An arginine on a loop stood out at the binding site of this target, a bacterial lipocalin-like domain-containing protein, offering a positive charge beside a stretch of leucine, isoleucine and proline. The binder was a nanobody, numbered sequentially along its chain, as was the target. All structures and outcomes here were computed, so they are plausible estimates rather than measurements.

Target: MHRFSARMRASLALLVLGMALPWSATMAQPALKDQIVGTWSYVSVDLIRSDGTRIPLFGPNPQGQANFDSNGRYILMTVRAGQAKFASTSRMEGTPEENKAVVLGSIAHFGRYTVDEANRTITFHIETSTFPNWNGTEQKRPFTVTGDELTWQTPASTGDGIAEVVLKRAK

Starting nanobody: QWQLVESGGGLVQAGGSLRLSCTASGFTFSIFLMGWYRQTAGNEREWVAFIDDMGYTEYADSVKGRFTISRDNAKNTVYLQMNSLKPEDTAVYYCAALDMDNYKFSWGQGTPVTVSS

Folding the sequences together gives this model.
């Protein structure tokens, strides 16, 4: 499958280290919650259709960050790269088309998060979202985390595909 | 629902060109992404090209450099210029538009393209 489907995720570097000692410790994975803490930059936001086609929902190079703190709070923002500036210098004077492009090309929300270690899910407990219909709701996300890569997905029940978010730890 | 109407298919000799078009119409007319798939007998539909509302394009490797997708947002029309056609390009070509409410494609009826050797 091509870039809507052909982008290869060649990642992977999950190392499990075991050592014999008396000084050696078998290296267990840190708790998933501890691995998630920090700041992450967006790499991709793709719709993966049942036929394997990948559609970049925020274009080829989404911009944005997600931050997860050690106290169970998060904030994230995702923006399409290359959105046109408004013709006006006033944020309040966009044309209908300019305003719609911003709505289509951006989302932000914050709240609390929890991690289910056994089922490998993040739950976002959304306090406030730029799409107000999400205020006070929850989003459960199957996820993986390996060193500097974090990936989560919508559940398989959303239409004819799943949305997948890939992030890389910010330096 | 979107209604998609393709045109421009036909019979052409290898090395020739065709231009497909697809016009979207409906009650509310906002399309993030349009594109083309193709299907040969006995096979699943194969992705060919997409273009989004900002003009970003992607192509399947098999058509890259030979096919060009373009879009006229004022007419809600997408075009597929197919050059250097090969017999393996023979297929029914389907226009697709992504429904952002449910992430499903709306499809046209298809336009046949036959490339003779």
């Amino acid at each position: 499958m091509h870039r809507f489907s052909a982008r290869m995720r060649a990642s992977l570097a999950l190392l499990v280290l075991g050592m014999a000692l008396p000084w050696s410790a078998t290296m267990a994975q840190p708790a998933l919650k501890d691995q998630i803490v920090g700041t992450w930059s967006y790499v991709s936001v793709d719709l993966i259709r049942s036929d394997g086609t990948r559609i970049p929902l925020f274009g080829p190079n989404p911009q944005g960050q997600a931050n997860f703190d050690s106290n169970g709070r998060y904030i994230l923002m995702t923006v399409r790269a290359g959105q046109a500036k408004f013709a006006s210098t006033s944020r309040m004077e966009g044309t209908p088309e300019e305003n719609k492009a911003v709505v289509l090309g951006s989302i932000a929300h914050f709240g609390r998060y929890t991690v289910d270690e056994a089922n490998r899910t993040i739950t976002f407990h959304i306090e406030t979202s730029t799409f107000p219909n999400w205020n006070g709701t929850e989003q459960k996300r199957p996820f993986t985390v390996t060193g500097d890569e974090l990936t989560w997905q919508t559940p398989a029940s959303t239409g004819d595909g799943i949305a997948e978010v890939v992030l890389k730890r910010a330096k | 629902q979107w209604q998609l109407v393709e045109s421009g298919g036909g019979l052409v000799q290898a090395g020739g060109s065709l231009r497909l078009s697809c016009t979207a119409s409906g009650f509310t007319f906002s399309i993030f992404l349009m594109g083309w798939y193709r299907q040969t007998a006995g096979n699943e539909r194969e992705w060919v090209a997409f273009i989004d509302d900002m003009g970003y394009t992607e192509y399947a490797d098999s058509v890259k450099g030979r096919f060009t997708i373009s879009r006229d947002n004022a007419k809600n029309t997408v075009y597929l210029q197919m050059n250097s056609l090969k017999p393996e390009d023979t297929a029914v070509y389907y226009c697709a538009a992504l429904d952002m409410d449910n992430y499903k494609f709306s499809w046209g009826q298809g336009t046949p393209v036959t490339v003779s050797s």

That arginine, target R80, initially formed salt bridges with binder D52 and D53 in CDR2, the second binding loop. Binder CDR1 lay against target I55, L57 and R80, while CDR3 met target L47, R49, L57 and D160.

## Positions 53 and 56

Following D to Y at position 53 and Y to W at position 56, both in CDR2, the binder was predicted to bind more tightly than the start. Binder Y53 gave up the salt bridge to rest on target L104 and hydrogen-bond to the backbone of L104 and G105. Binder W56 covered target P56 as well as P60. Added nonpolar contact may have outweighed the lost charge pair, though neither edit could be credited alone. Both were kept.

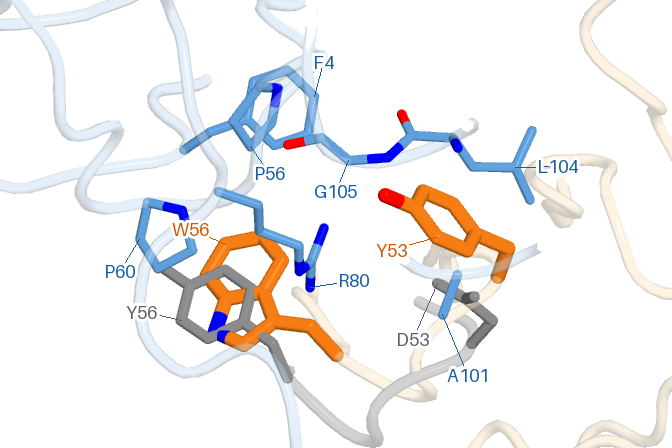
D to Y at 53 and Y to W at 56, with old side chains gray, new ones orange, and target residues including P56, P60, R80 and L104 blue. Here and below, any dashes link polar atoms that lie close in one sampled model; only those that persist from model to model count as bonds in the text.

## Position 98

As I read the prediction, L to F at position 98 was a loss for binding. In CDR3, the leucine had touched target L47 and I55; phenylalanine retained only L47, and binder Y103 lost target L57. The larger, flat ring probably fitted this patch less well. Leucine stayed.

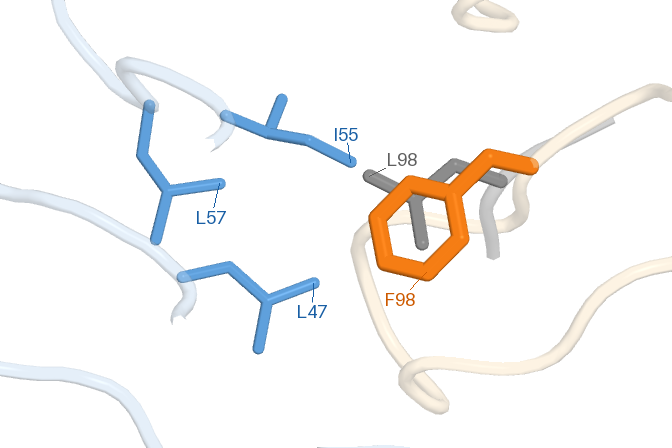
L to F at 98, with target L47, I55 and L57.

## Positions 104 and 105

With K to R at position 104 and F to K at position 105, computed binding came out far weaker than for the best design so far. In CDR3, binder K104 had only grazed target G159 and D160, whereas F105 had leaned on target R49 and I55, its backbone hydrogen-bonding to D160. The mutant could not be placed reliably and was dropped. A positive charge replacing a ring beside target R49 was one possible cause.

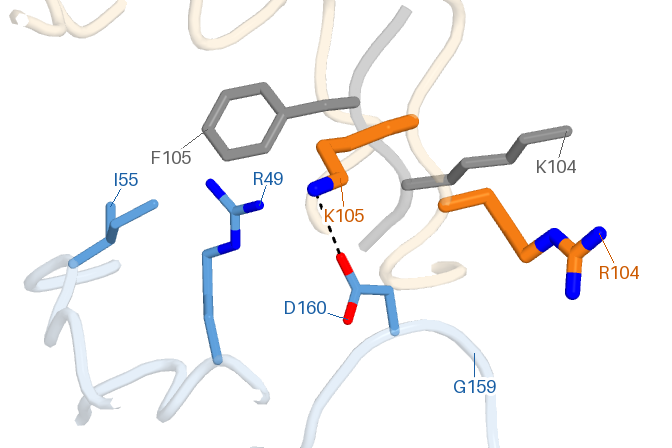
K to R at 104 and F to K at 105, with target R49, I55 and D160.

## Position 103

Y to Q at position 103 left the binder's modelled hold looser. This CDR3 residue kept its backbone hydrogen bond with target D160 and its contact with L47, but lost L57 and A163. A polar amide seemed a poor partner for that hydrophobic surface, and tyrosine was retained.

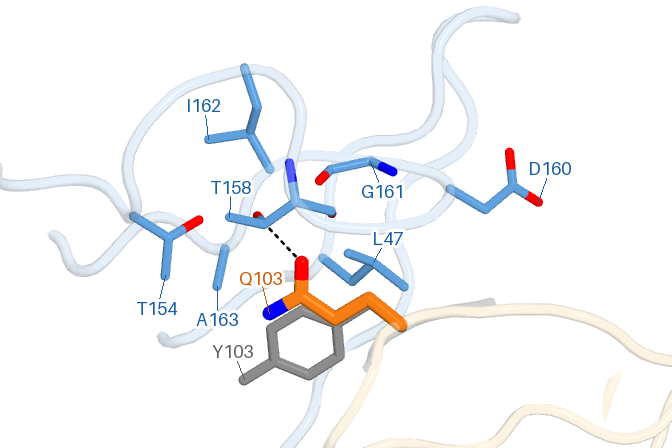
Y to Q at 103, with target L47, D160 and A163.

## Positions 31 and 54

For predicted binding, I to D at position 31 with M to R at position 54 was severely detrimental. Binder I31, in CDR1, had rested against target K100 and L104, and binder M54, in CDR2, against target R80. No trustworthy pose emerged. Repulsion between arginines or the loss of nonpolar contact could have been responsible. Neither edit was kept.

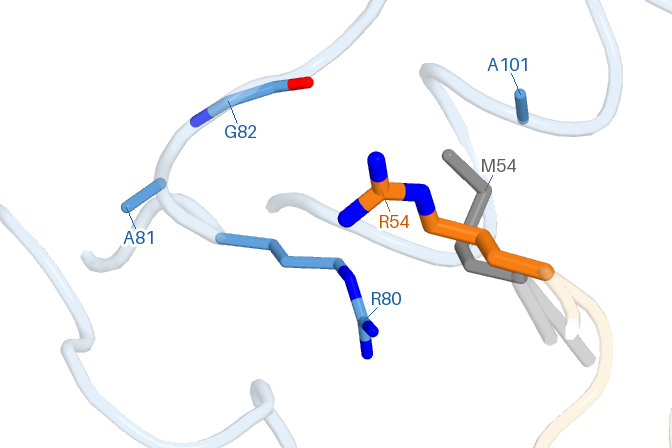
M to R at 54, laid onto the earlier design's pose, with target R80 and A101.

## Positions 31 and 50

I to L at position 31 and F to W at position 50 drew a computed verdict of worse. Binder L31 kept target K100 and L104 and added A101, which binder Y53 also reached. In CDR2, W50 touched target P56 just as phenylalanine had. These contacts did not explain the decline, and the pair was discarded.

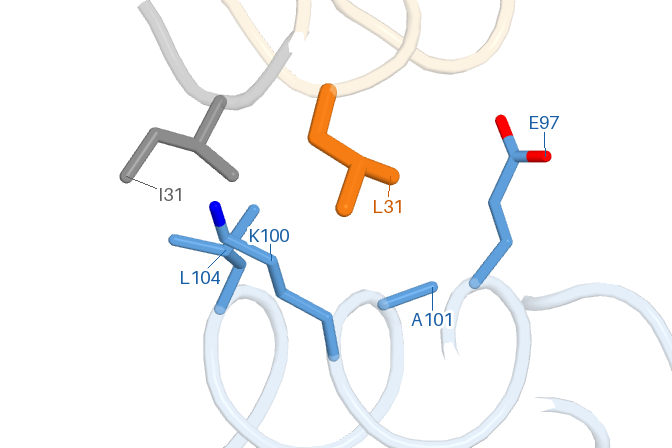
I to L at 31, with target K100, A101 and L104.

## Position 56

After W to V at position 56, the binder was expected to bind less tightly. Tryptophan had spanned target P56 and P60, while valine merely brushed target R80. Aromatic faces stack well against proline rings, which a short, branched side chain presumably could not imitate. Tryptophan stayed.

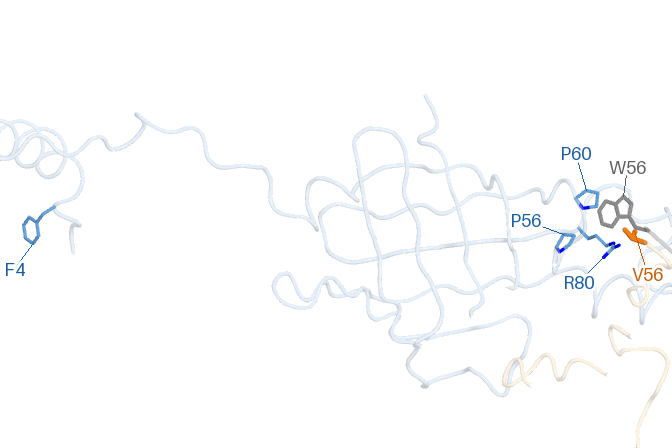
W to V at 56, with target P56, P60 and R80.

## Positions 54 and 56

On my reading, M to S at position 54 with W to Y at position 56 made little difference to predicted binding. Binder S54 stayed against target R80 and added a hydrogen bond to it, while Y56 preserved the proline contacts. Elsewhere, binder Y37 gained target R49, binder F105 settled against target D160, and binder L98 lost target I55. The exchanges apparently balanced, and neither edit was carried forward.

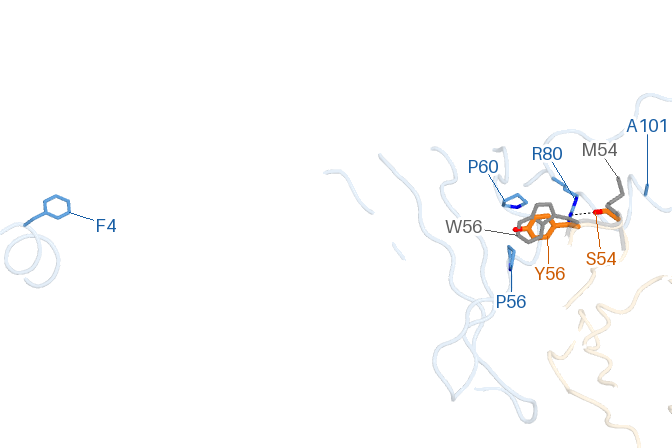
M to S at 54 and W to Y at 56, with target P56, P60 and R80.

## Positions 30 and 58

With S to A at position 30 and E to M at position 58, modelled binding came out stronger. In CDR1, serine had skimmed target K100, and alanine had no lasting partner. In CDR2, methionine replaced an unengaged glutamate and reached target P56, which binder F50 relinquished. A flexible nonpolar chain plausibly suited the proline, although the edits were not separated. Both joined the best design so far.

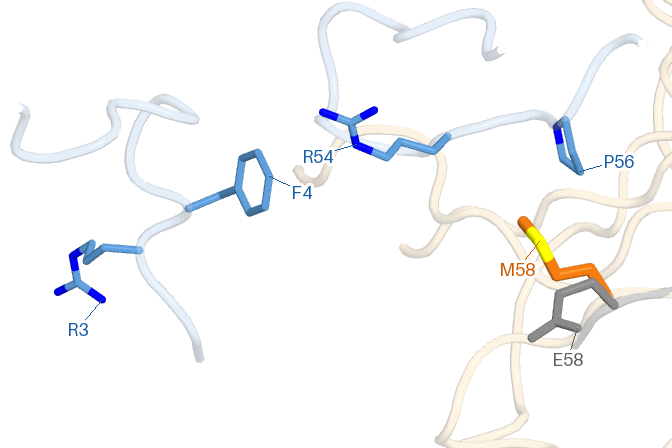
E to M at 58, with target R54 and P56.

## Position 58

M to H at position 58 loosened the predicted hold on the target. Histidine lost methionine's contact with target P56 and found no steady replacement. This single edit supported the idea that nonpolar reach mattered here, and methionine remained.

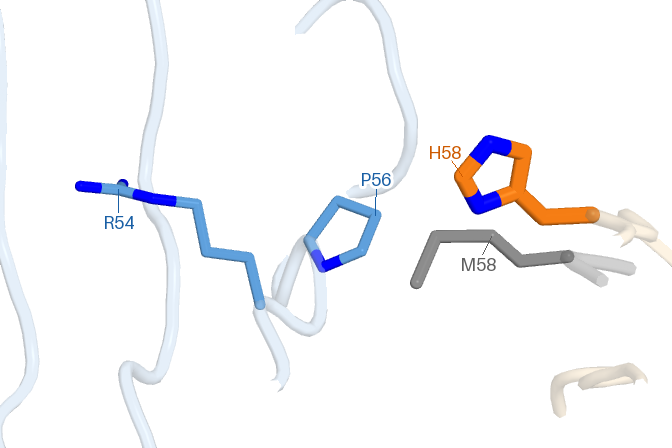
M to H at 58, with target R54 and P56.

## Positions 52 and 53

For computed binding, D to Q at position 52 with Y to V at position 53 was highly detrimental. Binder D52 had paired with target R80, while Y53 had engaged target L104 and the backbone of L104 and G105. The mutant's placement was uncertain, but glutamine cannot form a salt bridge and valine has no hydroxyl, so either loss might have mattered. Both edits were rejected.

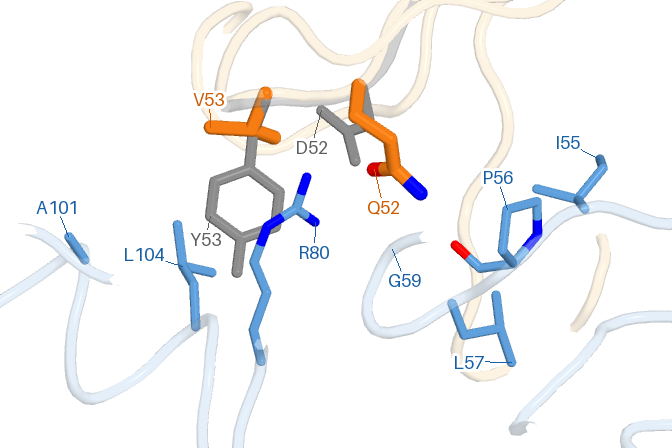
D to Q at 52 and Y to V at 53, laid onto the earlier design's pose, with target R80 and L104.

## Position 29

For F to S at position 29, the predicted call was better. Neither residue at this CDR1 position touched the target steadily, so the effect was presumably indirect. Binder F32 gained target L57, and binder M54 gained target L104. Binder Y53 reached target K100 but lost its hydrogen bond to the L104 backbone, while binder I31 left both residues. These shifts offered no clear explanation. Serine was carried forward.

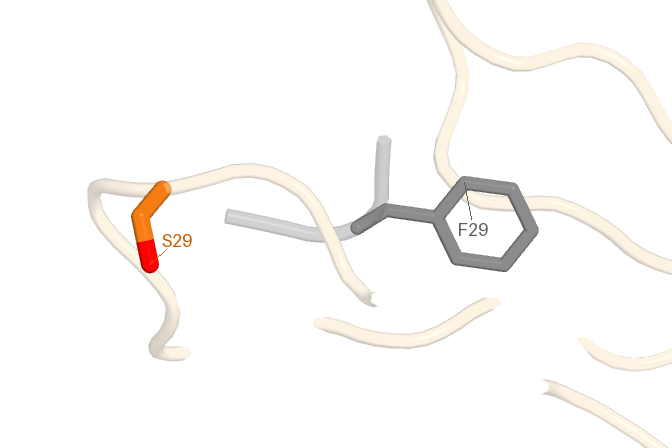
F to S at 29, with the old binder laid onto the new pose and no target residue close enough to draw.

## Positions 56 and 103

Following W to Y at position 56 and Y to L at position 103, the binder was predicted to bind more tightly. Binder Y56 still covered target P56 and P60, and binder M58 regained contact with P56. Binder L103 kept target L47 but lost A163. Since glutamine had also touched L47 yet fared worse, nonpolar character may have counted more than size. Both edits were adopted, their separate contributions unknown.

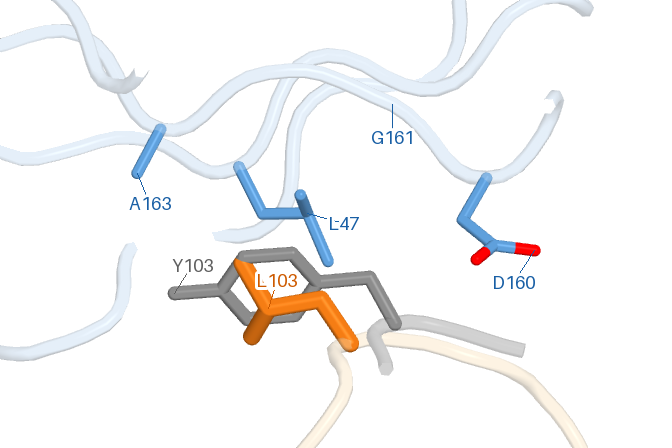
Y to L at 103, with target L47 and A163.

## Positions 32 and 103

To my eye, F to Q at position 32 with L to R at position 103 was a heavy loss for modelled binding. Binder F32 had sat on target L57, and binder L103 on target L47. No dependable complex was obtained, perhaps because polar and charged groups are costly to bury against leucines. The mutant was set aside.

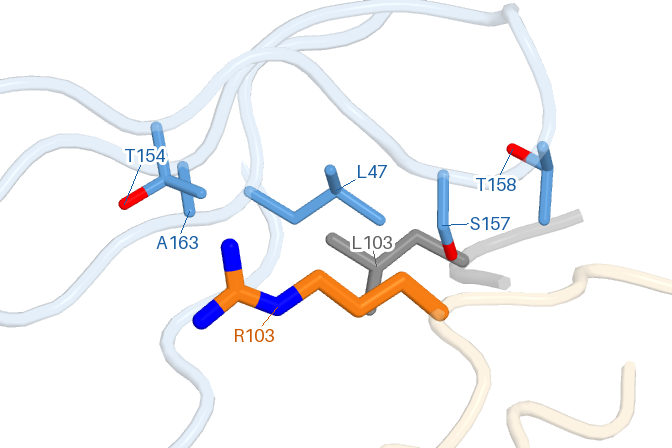
L to R at 103, with target L47, T154 and A163.

## Lysine at 53, leucine at 56

With Y to K at position 53 and Y to L at position 56, predicted binding came out far weaker than for the best design so far. By then, binder Y53 hydrogen-bonded to target E97 and lay along E97, K100 and L104, while binder Y56 covered the prolines. The mutant had no reliable pose and was dropped. Losing both rings, or bringing lysine near target K100, might have explained it.

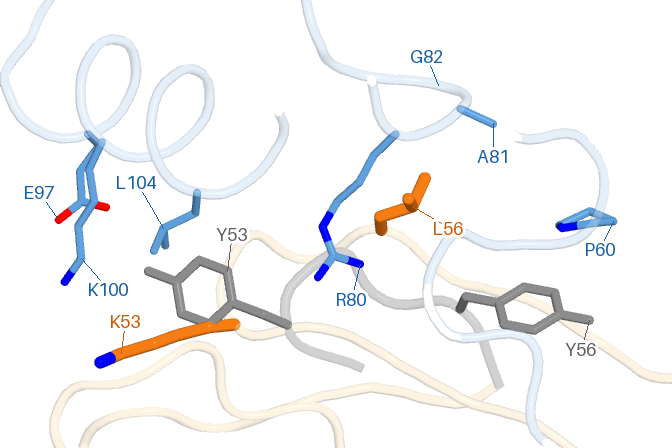
Y to K at 53 and Y to L at 56, with target P60, E97, K100 and L104.

## Arginine at 53, phenylalanine at 56

Y to R at position 53 and Y to F at position 56 left the computed hold far looser. The tyrosines had gripped the target's helix and prolines, and their replacements yielded no convincing pose. Because position 56 remained aromatic, suspicion fell on binder R53, although phenylalanine was never tested alone. Both tyrosines stayed.

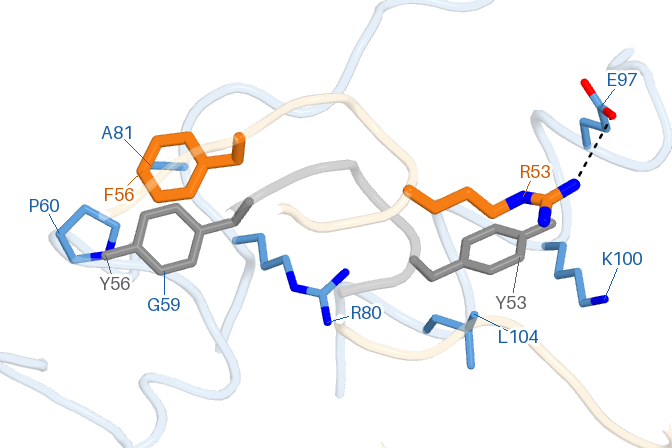
Y to R at 53 and Y to F at 56, with target P60, E97, K100 and L104.

## What the predictions favored

The overall best design had a confidently modelled interface and was predicted to bind far better than the start. It carried F to S at position 29, S to A at position 30, D to Y at position 53, E to M at position 58 and Y to L at position 103.

Final nanobody: QWQLVESGGGLVQAGGSLRLSCTASGFTSAIFLMGWYRQTAGNEREWVAFIDYMGYTMYADSVKGRFTISRDNAKNTVYLQMNSLKPEDTAVYYCAALDMDNLKFSWGQGTPVTVSS

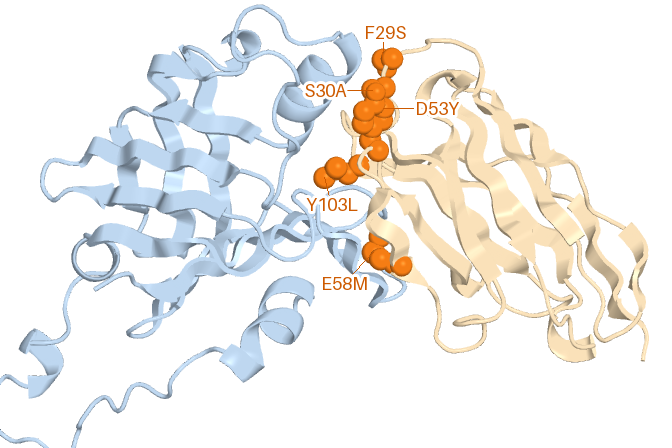
The whole final complex, with the target pale blue, the binder pale orange and side chains that differ from the start as orange spheres.

In the binder's CDR2, the predictions favored aspartate at 52 facing target R80, tyrosine at 53 along the target helix bearing E97, K100 and L104, tyrosine or tryptophan at 56 over target P56 and P60, and methionine at 58 beside P56. In CDR3, they favored leucines at 98 and 103 against target L47, with phenylalanine at 105 on target R49. In CDR1, they favored phenylalanine at 32 on target L57 and, away from direct contact, serine at 29. Framework hydrogen bonds completed the interface, from binder Y37 to target R49 and D51 and from binder N73 to target E97, though these positions were never varied.

Single edits argued against phenylalanine at binder position 98, glutamine at 103, valine at 56 and histidine at 58. The largest predicted losses all came from paired edits, so their warning was broader: avoid replacing the binder's nonpolar or aromatic contacts with charged side chains, and avoid giving up its D52 and Y53 together.